User: How can a small helical binder grip a surface that mixes greasy patches, polar groups and exposed backbone? My target is NADH-quinone oxidoreductase from Bacillota, possibly a single domain.

Target: MESNQVMKQIKEKYQQVEILDNHLLVPETDIKAVMKELRDAYGYNVLSNETAVDYQEYFEVIYNICRVPEGDMINIKVKIDREKAEIPSVVDIWPSAGWQEREIFDLLGIRFTDHPDMRRILLEDDFEGHPLRRDFKWVGGRD

Starting minibinder: ERERERERREEVIEILRELHEAKVEAIRREEKKQKKGDGGGDSTFFFFFLLFLFPAFRLILIAALRGDDDDDKFLFLFAKIMKRFLKKQ

Computed backbone of the complex, before any changes:
């Protein structure tokens, strides 16, 4: 089954999911169910990349999932409220999310609920702020 | 000495920002290729490349942020290679 047909079947089951410009836009409330179905029913067995973007009014979390050995992929995006900045973790679906979600937390300050070890991975624990946020300001004289 | 340490950390974080922006842009370009339907196999290879190569870069970056001067040389070289690859996608 081609990836574009997979996306159509996901939208049929999850009516609030949108298919936009060759990706799935998934509400935060559906993300765990959608991602588990993509792995279990459709065979997307690899999370090759998880990242996020600060669009100032909201954050967008981006997932790139693949089927091996078939060689196709689907892009999934979730818009989340910038002030709450929370989304369920997918580490129980793909273990590679563990460190990728810690990186997003470290650099952007998005928390992943039910993540087993949600703490900084790159920056020191006492670093002030999240440097990939649009409103990040350097704190001089620290260290 | 304290000033030099702070400048180093700021430089490393700026490299992080540049690589992040390059990765996001490469993902956007890859979405456009798939919309045309002419690059599906290459797209999968690109994302497998990110899966293997970015973790290696992250280990180098962690070592550099934790204070080994020799790791800076690898960091800057690897960051340059990664930016070129990401910009080509």
């Amino acid at each position: 089954m081609e990836s574009n047909q997979v996306m159509k079947q996901i939208k049929e089951k999850y009516q609030q999911v949108e298919i936009l410009d060759n990706h799935l836009l998934v509400p935060e409330t559906d993300i765990k169910a959608v991602m588990k179905e993509l792995r279990d029913a459709y065979g997307y067995n690899v999370l090759s990349n998880e990242t996020a973007v600060d669009y100032q009014e909201y954050f967008e979390v981006i997932y790139n999932i693949c089927r091996v050995p078939e060689g196709d992929m689907i892009n999934i995006k979730v818009k989340i409220d910038r002030e709450k900045a929370e989304i369920p973790s997918v580490v129980d679906i793909w273990p590679s999310a563990g460190w990728q979600e810690r990186e997003i937390f470290d650099l952007l300050g998005i928390r992943f609920t039910d993540h087993p070890d949600m703490r900084r991975i790159l920056l020191e624990d006492d670093f002030e702020g999240h440097p990939l946020r649009r409103d990040f300001k350097w704190v001089g004289g620290r260290d | 000495e304290r000033e030099r340490e702070r400048e180093r950390r700021e430089e490393v974080i700026e490299i992080l920002r540049e690589l992040h922006e390059a990765k996001v842009e490469a993902i956007r370009r890859e979405e456009k290729k798939q919309k045309k339907g002419d690059g599906g196999g290459d797209s999968t290879f690109f994302f497998f490349f990110l899966l293997f190569l970015f973790p290696a870069f992250r280990l180098i970056l962690i070592a550099a942020l934790r204070g080994d001067d020799d790791d800076d040389k690898f960091l800057f070289l690897f960051a340059k290679i990664m930016k070129r690859f990401l910009k080509k996608q």

Expert: It needs nonpolar packing and partners for the polar groups it covers. All structures and effects here are predicted, not measured. Each trial mutates the parent, the best binder so far.

User: Binder Arg9 pairs with target Glu124, Ser43 grazes target Met73, and Leu51 packs on target Ser48. How does Arg9Tyr, Ser43Phe, Leu51Glu compare with the parent?

Expert: Predicted binding is comparable, so the parent stays. Tyr9 packs on target Leu123 and Phe127, and Phe43 around target Cys66, perhaps offsetting the lost salt bridge and Glu51's scant contact.

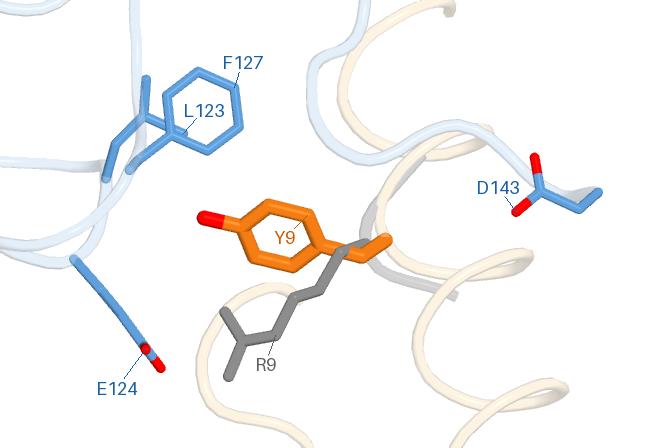
Arg9Tyr near target Leu123, Glu124 and Phe127, with the old side chain gray, the new orange and the target blue. Throughout, dashed lines are the polar contacts of just the one model drawn; the text goes by what most predictions agree on, which may be fewer bonds.

User: Arg17 and His20, in the first helix, hydrogen-bond to the backbone of target Pro131 and Ala52, respectively; Arg66 has no steady partner. Does Arg17Tyr, His20Leu, Arg66Ile destabilize association?

Expert: Yes, greatly, as predicted. No reliable binding arrangement emerges, so the cause is uncertain, though losing those backbone bonds could contribute.

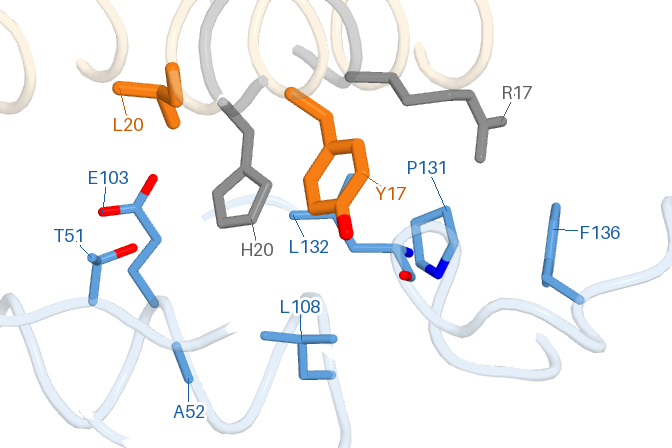
Arg17Tyr and His20Leu, overlaid on the parent's pose, near target Ala52, Pro131 and Leu132.

User: Arg6 skims the target's tail; Glu31 bonds to target Asn75 and Lys77. Is Arg6Tyr with Glu31Asp an improvement?

Expert: No, a predicted regression. Tyr6 packs on target Trp138 and Asp31 keeps its partners, but Leu16 leaves target Leu107. The shorter acid may pull the helix askew.

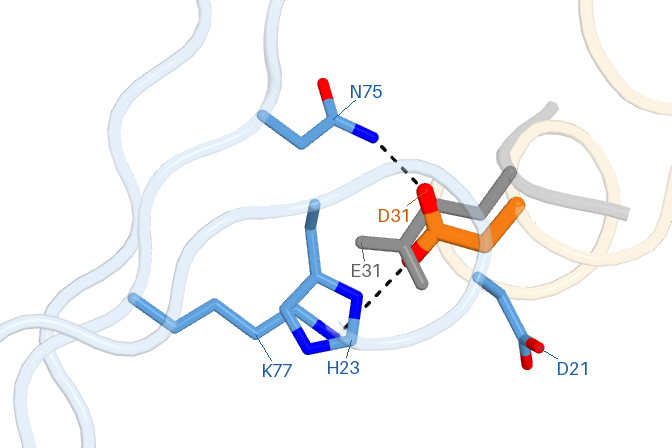
Glu31Asp beside target Asn75 and Lys77.

User: Glu10 rests on target Trp138, loop residue Gly41 brushes target Gly71, and Leu51 meets target Ser48. What is the effect of Glu10Arg, Gly41Arg, Leu51Asn on affinity?

Expert: Positive, by prediction; this becomes the parent. Arg10 packs on target Trp138 and Arg142, Arg41 has no steady contact, and Asn51 hydrogen-bonds to target Ser48. An amide plausibly suits that hydroxyl, though no mutation is isolated.

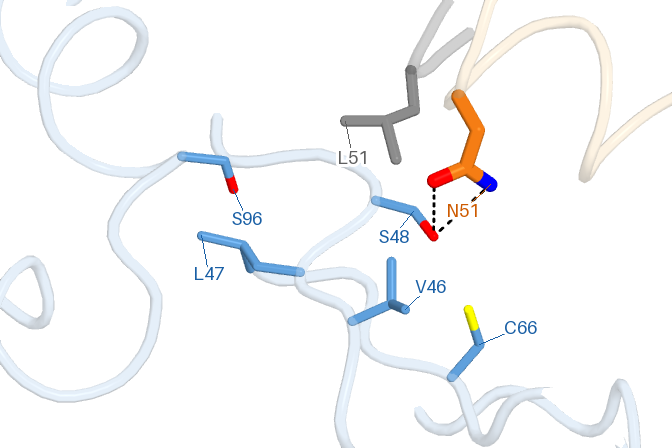
Leu51Asn beside target Ser48.

User: Arg28 hydrogen-bonds to target Tyr55; Leu50 covers target Asn49, Asn64 and Met73. Do Arg28Lys and Leu50Ser enhance binding?

Expert: No, predicted binding is diminished. Lys28 hardly reaches target Tyr55, Ser50 packs only on target Ser48, and Asn51 loses its hydrogen bond. Serine is probably too small here.

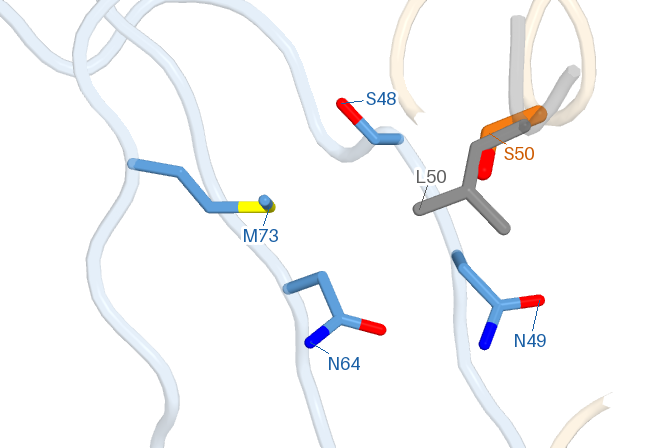
Leu50Ser among target Ser48, Asn49, Asn64 and Met73.

User: Gln34 bonds to target Asn22, Phe47 packs around target Cys66 and Met73, and Arg58 pairs with target Glu103. Does Gln34Asp, Phe47Ile, Arg58Gln tighten or loosen binding?

Expert: Seemingly neither in the prediction, so the parent stands. Asp34 loses contact, but Ile47 covers the same patch and Gln58 hydrogen-bonds to target Glu103, apparently adequate substitutes.

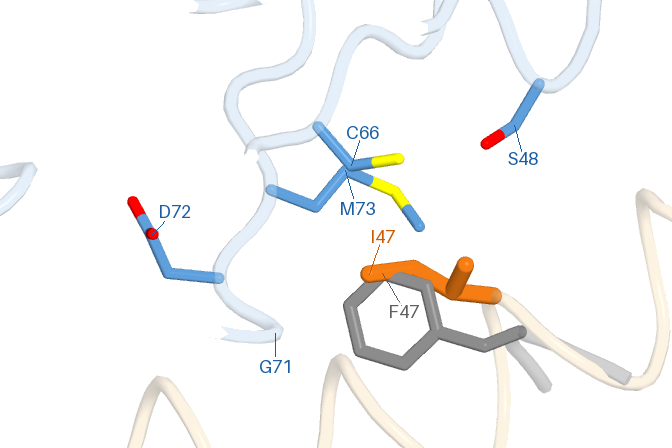
Phe47Ile near target Cys66, Gly71 and Met73.

User: Glu5 has no steady partner, Arg17 bonds to target Pro131's backbone, and Leu65 packs on target Leu122. How does Glu5Lys, Arg17Gln, Leu65Lys compare?

Expert: It is predicted to bind better and becomes the parent. Lys5 stays free and Gln17 preserves arginine's contacts. Lys65 keeps the packing and adds hydrogen bonds to the backbone of target Ile121 and Leu123, a plausible source of the gain.

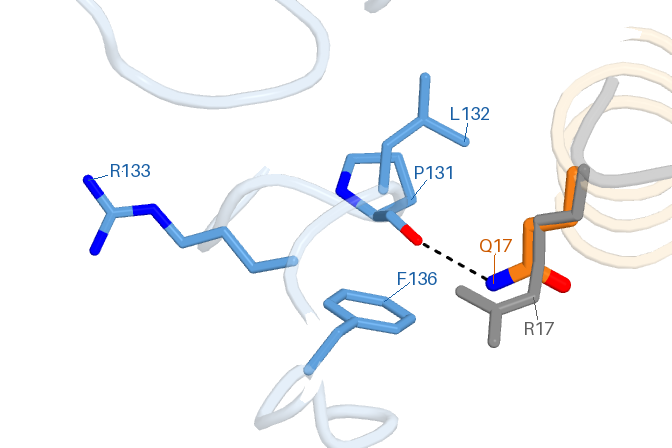
Arg17Gln beside target Pro131 and Leu132.

User: Asn51 bonds to target Ser48, and Lys65 to that loop backbone. Do Asn51Arg and Lys65Glu make association less stable?

Expert: Yes, it is modelled as less stable. The binder shifts, Arg51 reaches target Ser96 and Trp99, and Glu65 disengages, probably because a carboxylate cannot donate hydrogen bonds to carbonyls.

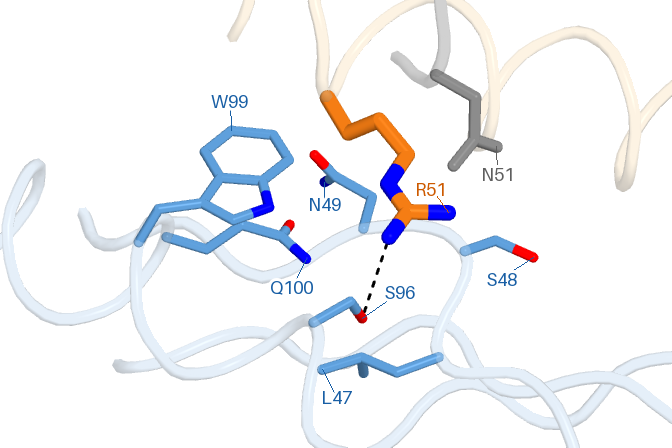
Asn51Arg near target Ser48, Ser96 and Trp99, with the parent overlaid on the new pose.

User: Arg10 packs on target Trp138, Leu16 on target Leu107, and Lys65 on target Leu122. Does Arg10Met, Leu16Trp, Lys65Ile improve binding?

Expert: No, the prediction is a regression. All retain packing, and Trp16 bonds to target Glu103. Ile65 cannot make lysine's backbone bonds, which may outweigh that addition.

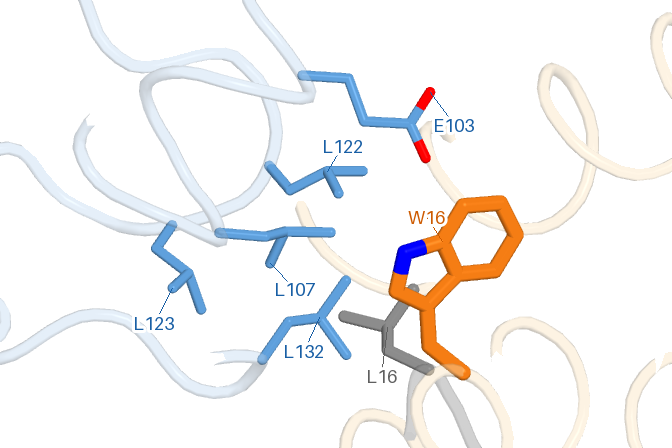
Leu16Trp near target Glu103 and Leu107.

User: Arg10 lies on target Trp138, Arg58 pairs with target Glu103, and Leu59 meets target Trp99. How does Arg10Gly, Arg58Ala, Leu59Phe affect affinity?

Expert: The computed effect is strongly negative. Gly10 barely reaches its tryptophan, the salt bridge vanishes, and Phe59 finds no steady partner. These losses probably compound.

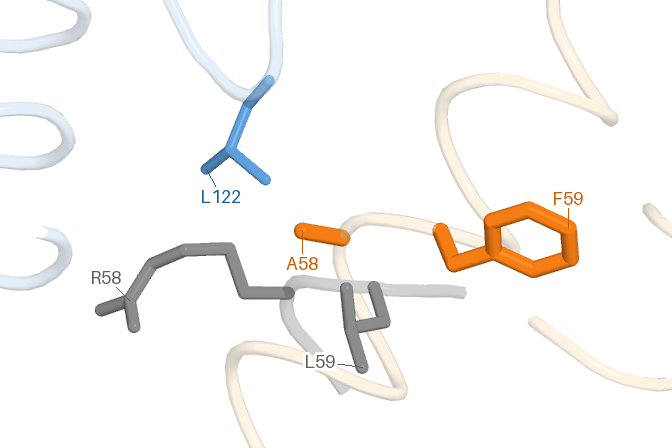
Arg58Ala and Leu59Phe with target Leu122, the parent overlaid on the new pose.

User: Glu31 holds target Asn75 and Lys77, while Leu59 touches target Trp99. Is binding enhanced by Glu31Asp with Leu59Met?

Expert: No, it is predicted to be greatly diminished. Asp31 keeps only the salt bridge, Met59 loses contact, and Lys23 leaves target Asn49. Glutamate's reach and leucine's shape may both matter.

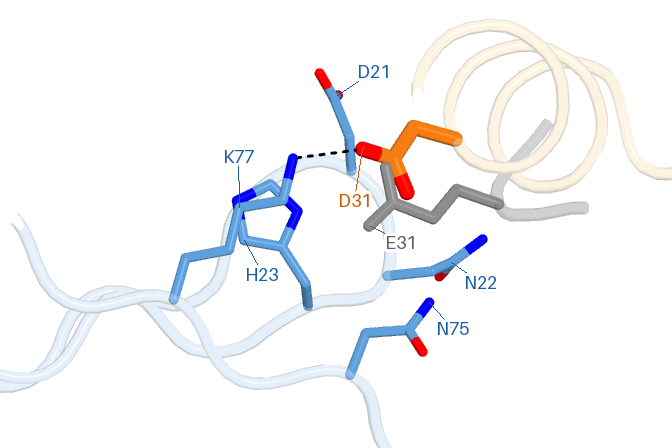
Glu31Asp near target Asn22, Asn75 and Lys77.

User: Ile13 nestles among target Leu123, Phe127, Pro131 and Trp138; Phe45 has no steady contact. Do Ile13Val and Phe45Tyr tighten or loosen binding?

Expert: They tighten it, by the look of the prediction, giving a new parent. Val13 keeps its neighbors except target Leu123, Tyr45 stays free, and His20 loses its backbone bond. The contacts don't explain the gain.

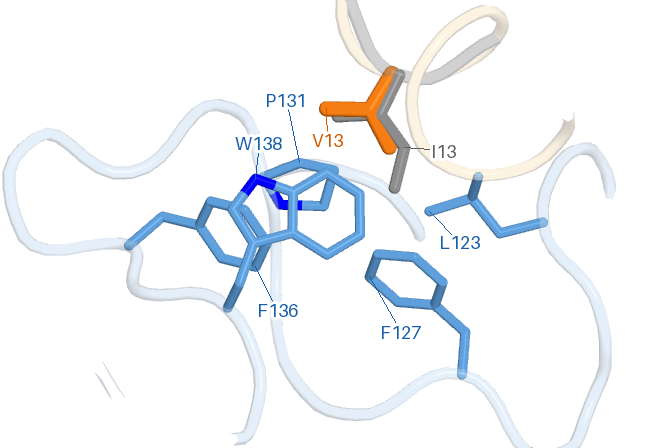
Ile13Val among target Phe127, Pro131 and Trp138.

User: Val24 packs on target Val53; Thr44 has no steady partner. How does Val24Leu with Thr44Val compare?

Expert: It is predicted to bind worse. Leu24 still meets target Val53, and Val44 adds packing on target Gly71, so no lost contact accounts for it.

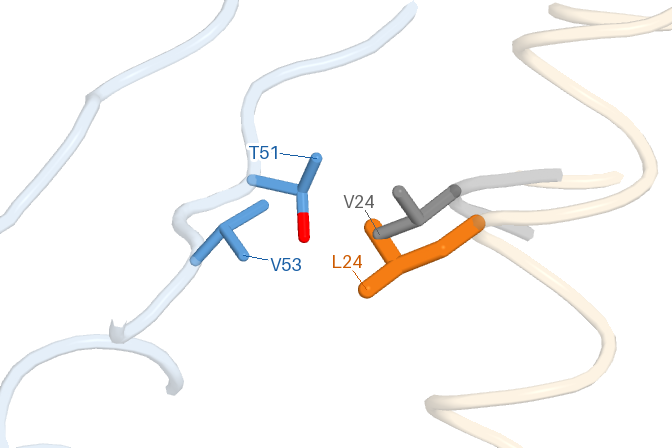
Val24Leu near target Thr51 and Val53.

User: Val12 grazes target Leu123; Lys32 and Thr44 lack steady contacts. Does Val12Ile, Lys32Glu, Thr44Val destabilize association?

Expert: Yes, predicted stability falls. Ile12 and Glu32 are free, and Val44 again touches target Gly71. The recurring valine is a suspect, but remains untested alone.

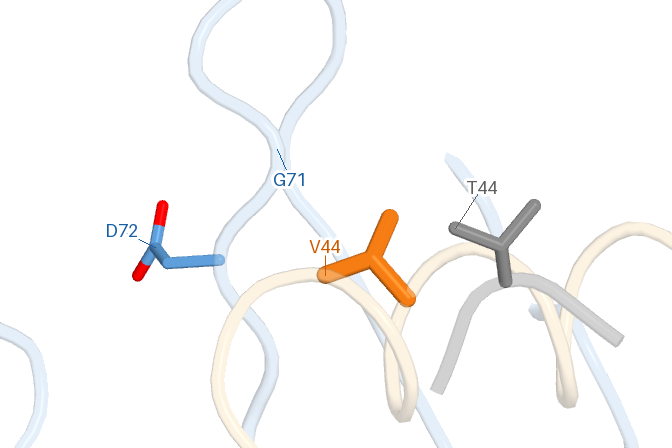
Thr44Val near target Gly71 and Asp72, with the parent overlaid on the new pose.

User: Leu19 and Thr44 are unengaged; Arg58 contacts target Trp99 and Glu103. Is Leu19Arg, Thr44Val, Arg58Leu an improvement?

Expert: No, a large predicted regression. Leu58 disengages and Val44 meets target Cys66. Arg19 and Lys23 pair with target Glu103 instead, but Lys23 abandons target Asn49. That acid seems best approached from position 58.

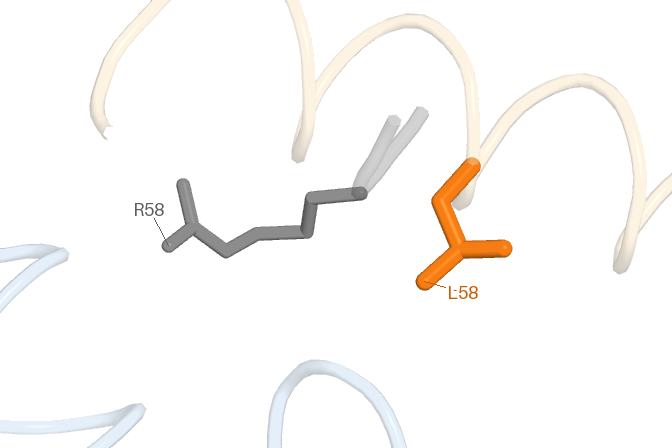
Arg58Leu, with the parent overlaid on the new pose and no target residue close enough to draw.

User: Val12 skims target Leu123; Phe48 and Phe57 have no steady partners. What does Val12Ile, Phe48Met, Phe57His do to affinity?

Expert: The expected effect is strongly negative. Ile12 hardly touches, Met48 gains target Cys66 and Val68, and His57 gains target Leu122, but Leu16, Lys23 and Glu31 lose contacts. Perhaps the phenylalanines help position the helices.

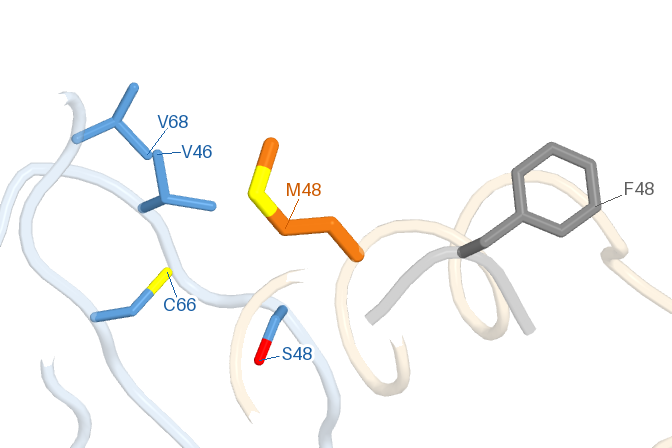
Phe48Met near target Cys66 and Val68, with the parent overlaid on the new pose.

User: Which design is best overall, and what does this target want?

Expert: The best carries Glu5Lys, Glu10Arg, Ile13Val, Arg17Gln, Gly41Arg, Phe45Tyr, Leu51Asn and Leu65Lys, and is predicted to bind far better than the start.

Final binder: ERERKRERRREVVEILQELHEAKVEAIRREEKKQKKGDGGRDSTYFFFFLNFLFPAFRLILIAAKRGDDDDDKFLFLFAKIMKRFLKKQ

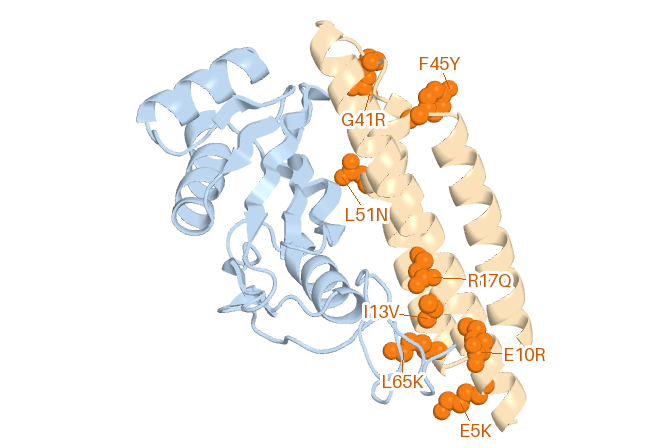
The final complex, target pale blue and binder pale orange, with changed side chains as orange spheres.

Along the binder's first helix, the predictions favor Arg10 and compact Val13 against target Trp138, Leu16 against target Leu107, and Val24 against target Val53. Polar links run from Gln17 to target Pro131's backbone, Lys23 to target Asn49, and Glu31 to target Asn75 and Lys77.

Along the second, they favor nonpolar side chains at 47 and 50 near target Met73, Leu59 against target Trp99, and Leu61 and Ile62 against target Leu122. Hydrogen-bond donors belong between and beyond these patches: Asn51 for target Ser48, arginine or glutamine at 58 for target Glu103, and Lys65 for the loop backbone.

They disfavor shortening Glu31, shrinking Leu50, replacing Leu59, removing the donors at 58 or 65, and valine at 44. Since mutations came in groups, these preferences are inferences, and extra packing alone does not reliably improve predicted binding.